Student: The target is thioredoxin-dependent peroxiredoxin from a Deltaproteobacteria bacterium.

Target sequence: MKLQIGDKVPDFTTTAAFRDTDGRPQSSKWTLSEQVKKAPVLMVFYPGDNTRVCTKQLCDYRDNWASLSRFKVQIVGVSTNDKESHEKFAAEQNFQFPLLDDSSKEICRQLGMLMFGIGIAQRGFILVDAEMKARYVFKELLPVFKRTAAEVAEILKTHVN

Starting minibinder: SYERLFLSYLDRVYELGDEAEETGDTKPLLAAAEAFLKEFPDNPDVKMLFRIVEKYVERKAAQ

Tutor: Every structure and binding outcome here is a prediction, with no measured affinity behind it.

Student: What does R4K do in the binder's first helix?

Tutor: Computed binding stays about level. Neither arginine nor lysine keeps a steady contact with the target here, and both are positive, so there is probably little to change. Binder V13 does lose its contact with target P143. The starting design remains the incumbent.

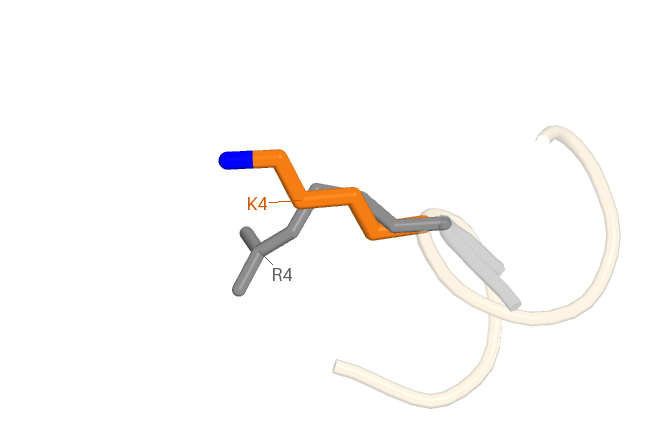
R4K, with no target residue near enough to draw; close-ups show the old side chain in gray, the new in orange and target residues in blue. Dashes in these pictures mark polar contacts in a single prediction; only those that persist from model to model count as bonds in the text.

Student: What about D45Q, in helix 3?

Tutor: That mutant ranks worse. Binder D45 rests against target M115 and hydrogen-bonds to the backbone of target F116. Glutamine is longer and neutral and may not reproduce that bond, but the mutant's placement is too uncertain to tell.

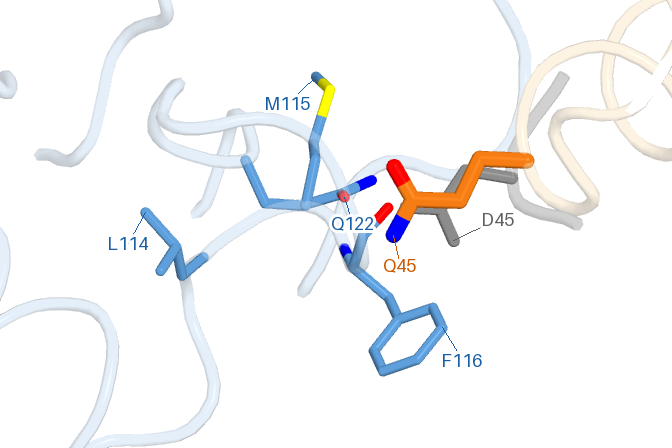
D45Q beside target M115, F116 and Q122.

Student: Suppose helix 1 takes L10Y and Y14L together.

Tutor: Computed binding goes down. Binder L10 touches target P47 and M115, while binder Y14 lies against target V53, R123 and P143. One position gains a bulky ring and the other loses one. With no reliable model of the new interface, neither can be singled out.

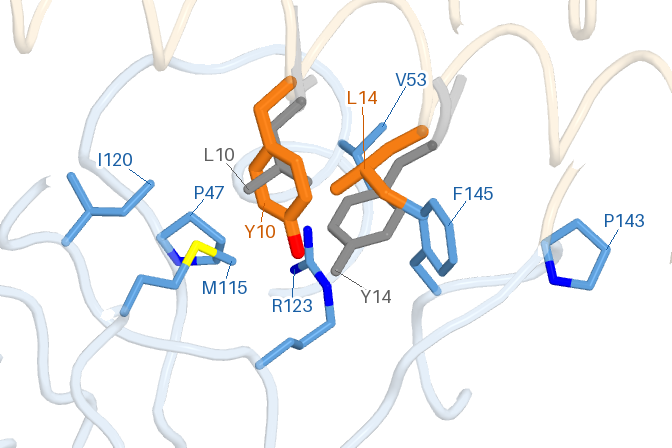
L10Y and Y14L among target P47, V53, M115, R123 and P143.

Student: And D11E, in the same helix?

Tutor: It ranks about the same, so the incumbent stays. Binder D11 touches target T51, R52 and V53, hydrogen-bonds to the backbone of the last two and forms a salt bridge with R52. The longer glutamate gives up the R52 interactions, keeps the V53 backbone bond and adds a hydrogen bond to T51. Binder D45 also gains one to target Q122. The gains plausibly offset the losses.

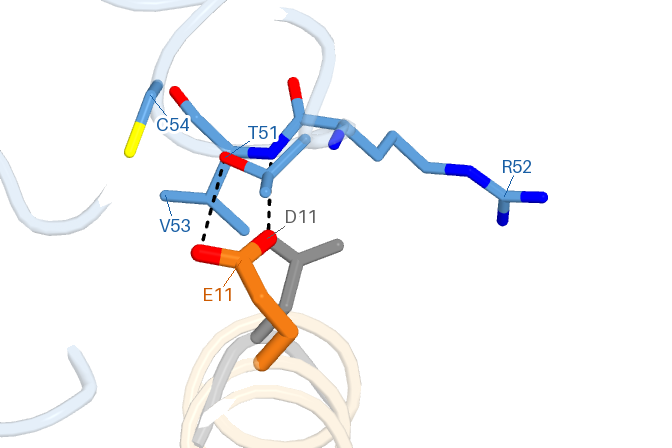
D11E next to target T51, R52 and V53.

Student: How does E3Q with L7Y fare?

Tutor: The pair is predicted to destabilize the complex. Binder E3 forms a salt bridge with target K105, hydrogen-bonds to the backbone of target G119 and touches target I120. Binder L7 nestles among target P47, T51 and I120. Removing the charge could matter, as could crowding that nook, but the mutant has no dependable placement.

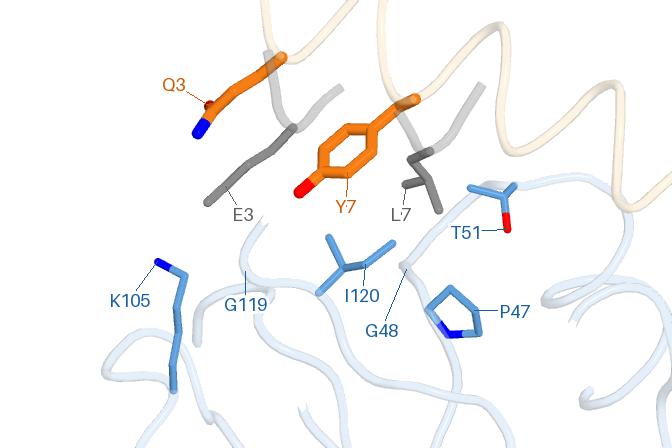
E3Q and L7Y near target P47, T51, K105, G119 and I120.

Student: What happens with Y14F?

Tutor: Computed binding falls. Phenylalanine keeps the ring that meets target V53, R123 and P143 and lacks only the hydroxyl. That suggests a polar group is useful here, although the tyrosine shows no hydrogen bond to explain it, and the mutant's position on the target is unclear.

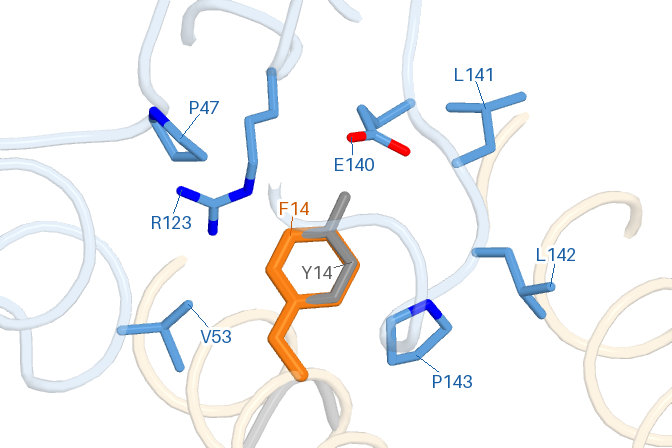
Y14F with target V53, R123 and P143.

Student: Take D11T in helix 1 with Y56L in helix 3.

Tutor: This mutant ranks worse. Threonine lacks the charge that binder D11 offers target R52, and leucine replaces the ring that binder Y56 lays against target V144. Either loss could be responsible, and the model is too unsure to separate them.

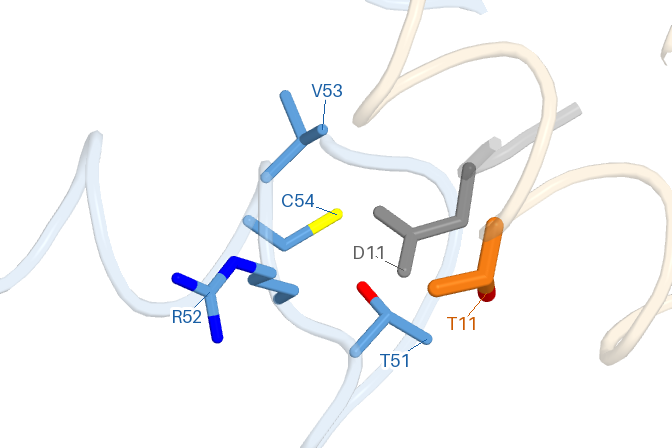
D11T beside target T51, R52 and V53.

Student: What does L7F do?

Tutor: It is predicted to destabilize the complex. Phenylalanine is hydrophobic like leucine, but its broad, rigid ring may not fit between target P47, T51 and I120. That is an inference from the leucine's surroundings, since the mutant cannot be placed reliably.

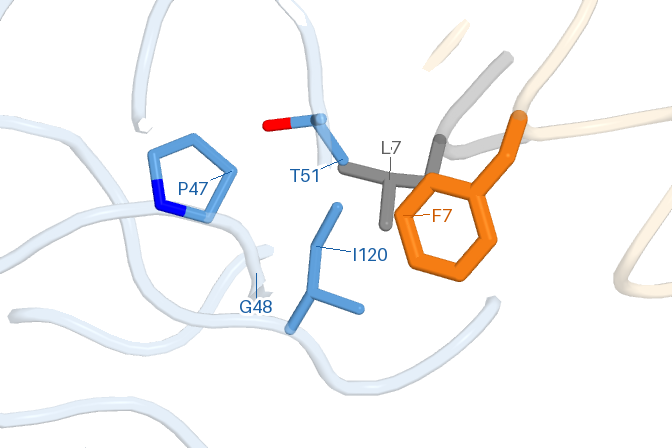
L7F among target P47, T51 and I120.

Student: And F6H with V13Y, both in helix 1?

Tutor: Down goes computed binding. Binder F6 lies on a greasy patch made of target M115, I118 and I120, which should suit polar histidine less well. Tyrosine also adds bulk where binder V13 meets target P143. No trustworthy arrangement emerges to show which matters.

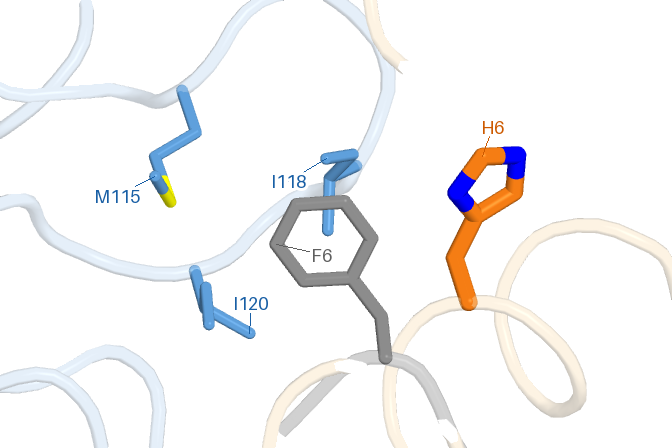
F6H facing target M115, I118 and I120.

Student: How about Y2I with D11Y?

Tutor: They rank worse than the incumbent. Binder Y2 touches target I118 from the start of helix 1, and isoleucine offers less surface. D11Y puts a large neutral ring where a carboxylate engages target R52 and the neighboring backbone. As with D11T, the acid is gone, but a second substitution and an uncertain model leave the cause open.

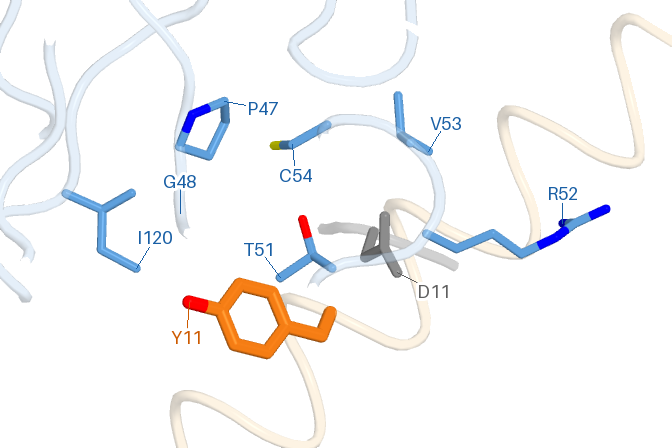
D11Y near target T51, R52 and V53.

Student: What comes of D18N, further along helix 1?

Tutor: Computed binding hardly moves, and the incumbent stands. Binder D18 has a salt bridge with target K146, whereas neutral asparagine only brushes target V53, V144, F145 and K146. Binder N43 also loses its hydrogen bond to the backbone of target F116. Apparently that salt bridge contributes little.

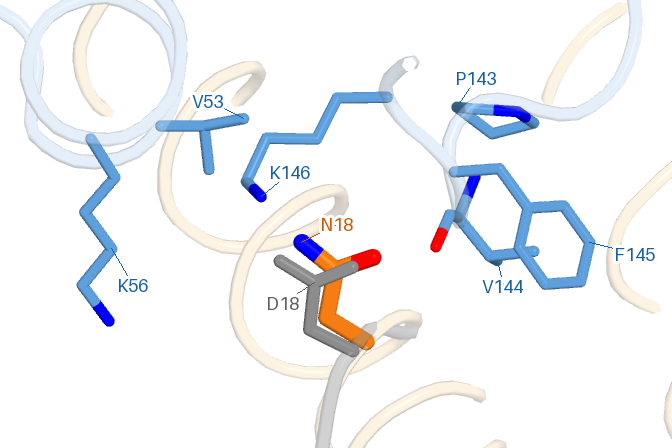
D18N with target V53, V144, F145 and K146.

Student: And N43H, in the loop before helix 3?

Tutor: The prediction is a destabilized complex, with no clear placement for the binder. Histidine may not reproduce the asparagine's hydrogen bond to the target F116 backbone. Yet D18N loses that bond without ranking worse, so the ring's bulk could matter instead.

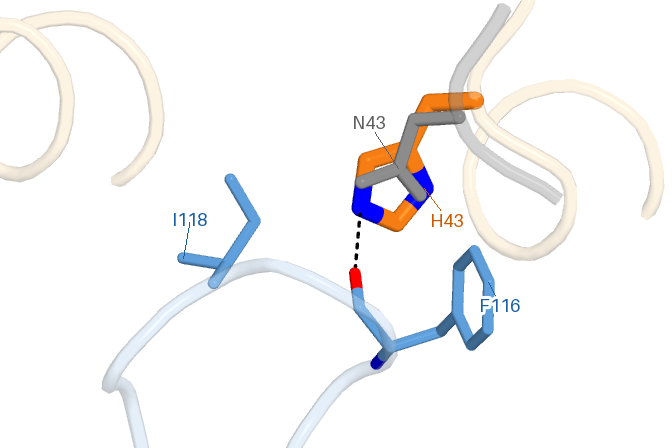
N43H beside target F116 and I118.

Student: What if D18V comes with P44D?

Tutor: The mutant ranks worse, and its geometry is uncertain. Valine removes the salt bridge to target K146, while aspartate puts a charge where binder P44, at the start of helix 3, touches the ring of target F116. Since D18N is tolerated, P44D is a reasonable suspect, though valine's poor fit to helices could also contribute.

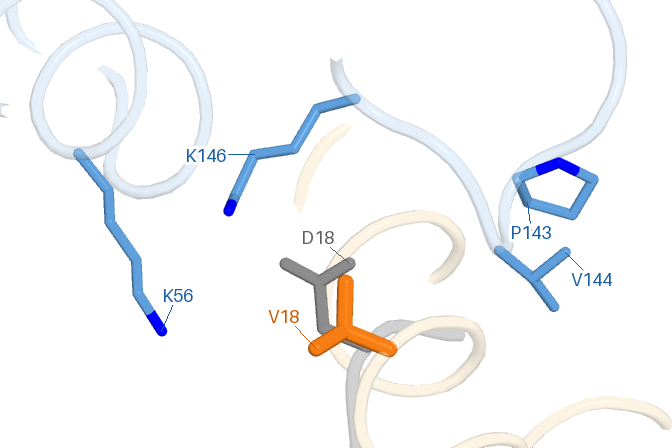
D18V near target K56, V144 and K146.

Student: What about L7I?

Tutor: Computed binding drops. Isoleucine is the same size as leucine but branches nearer the backbone. There is no dependable model of the mutant, but this result and L7F together suggest that target P47, T51 and I120 select for shape as well as hydrophobicity.

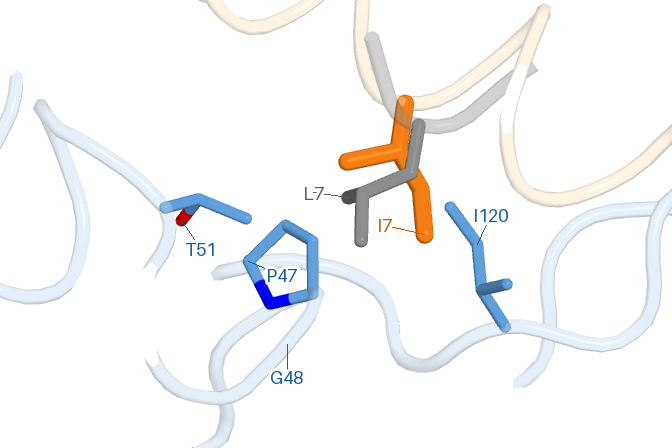
L7I among target P47, T51 and I120.

Student: How does D18E with D45Q come out?

Tutor: Computed binding goes up, and this mutant becomes the incumbent. The binder shifts on the target. Binder E18 forms a salt bridge with target K56, where D18 paired with target K146. Binder Q45 gives up the target F116 backbone bond, keeps touching target M115, reaches target L142, and hydrogen-bonds to target Q122 and the backbone of target L141.

With the shift, binder L10 leaves target P47 and M115 for P143, binder Y14 gains target K56 and V144, and binder D11 loses its bond to the target V53 backbone. D45Q alone ranks worse, so the longer side chains may work together in the new arrangement. D18E is not tried alone, so its share is unknown.

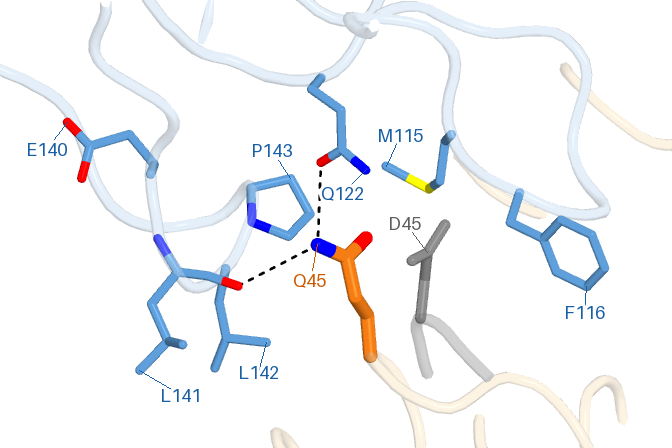
D45Q with target M115, Q122, L141 and L142.

Student: From that incumbent, what do E18Q and Q45K do?

Tutor: The mutant ranks far worse. Q18 has no charge to pair with target K56. Lysine at binder position 45 cannot accept hydrogen bonds as glutamine can, and it brings a charge close to target M115 and L142. Both are plausible costs, but no credible binding geometry is available to apportion them.

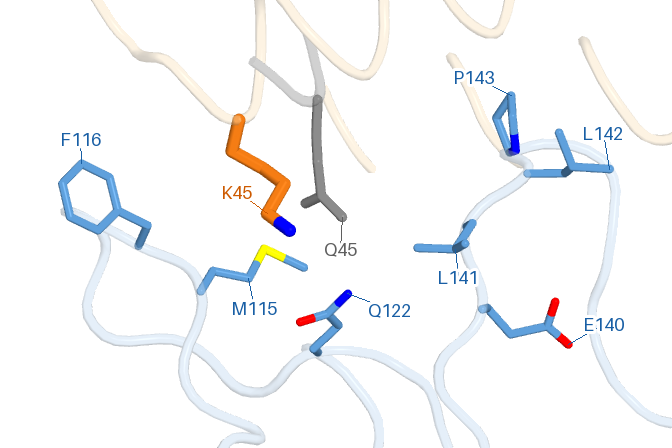
Q45K near target M115, Q122, L141 and L142.

Student: And E3P with N43M?

Tutor: Computed binding is essentially unchanged, so neither is kept. Proline loses the salt bridge to target K105 and merely grazes target I118 and I120. Binder N43, which by now only skims target F116 and I118, becomes a methionine that settles against I118. Binder L49 gains target V144, binder L7 loses target P47, and binder Q45 loses target M115 and its bond to Q122. New hydrophobic contact may balance those losses.

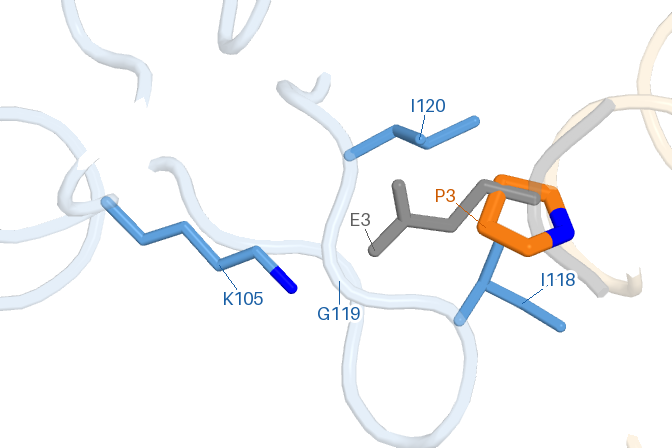
E3P beside target K105, I118, G119 and I120.

Student: What does Y14D do?

Tutor: It is predicted to stabilize the complex greatly, and it becomes the incumbent. Binder Y14 leans on target V53, K56 and V144. Aspartate keeps the V53 contact and forms salt bridges with target R52 and K56. Binder E15 loses its salt bridge to target R52, and binder Q45 its bond to target Q122, yet an acid between two positive side chains seems worth much more. Y14F, in the earlier arrangement, offers neither charge nor polarity, which fits its worse ranking.

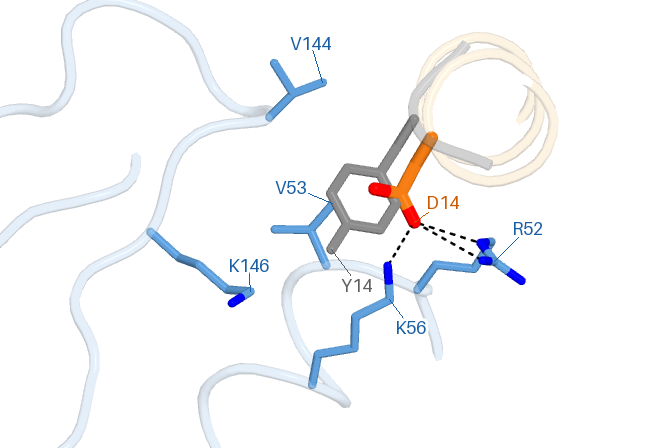
Y14D with target R52, V53 and K56.

Student: Which design is best overall?

Tutor: The one carrying Y14D, D18E and D45Q. It ranks far better than the start, and its interface is predicted with confidence.

Final sequence: SYERLFLSYLDRVDELGEEAEETGDTKPLLAAAEAFLKEFPDNPQVKMLFRIVEKYVERKAAQ

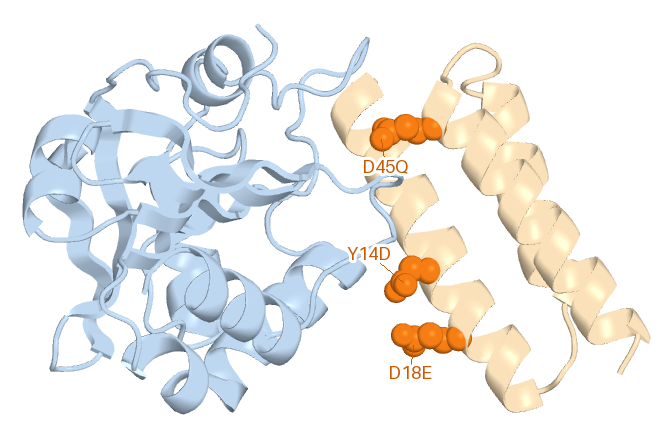
The final complex, with the target pale blue, the binder pale orange and the side chains that differ from the start as orange spheres.

Student: So what does this target want from a binder?

Tutor: The predictions favor acids on helix 1 facing target R52 and K56. Binder D14 and E18 each form salt bridges with both, and position 14 gives the clearest gain from a single substitution. Binder D11 holds the target R52 backbone; glutamate is tolerated there, while threonine and tyrosine appear only in worse-ranking pairs.

They also favor a well-fitted hydrophobic surface: binder F6 on target M115, I118 and I120, and leucine at binder position 7 against target P47, T51 and I120. Binder Y2 and F40 add contact with target I118, and binder L10 with target P143. On helix 3, binder M48, L49 and I52 gather around target L142, while neutral Q45, favored in company with E18, bonds to the target L141 backbone. The salt bridge from binder E3 to target K105 looks replaceable, at least alongside N43M.

The predictions argue against a ring or isoleucine at binder position 7, phenylalanine at 14, histidine at 43, glutamine at 45 on its own, and neutralizing 18 while making 45 positive.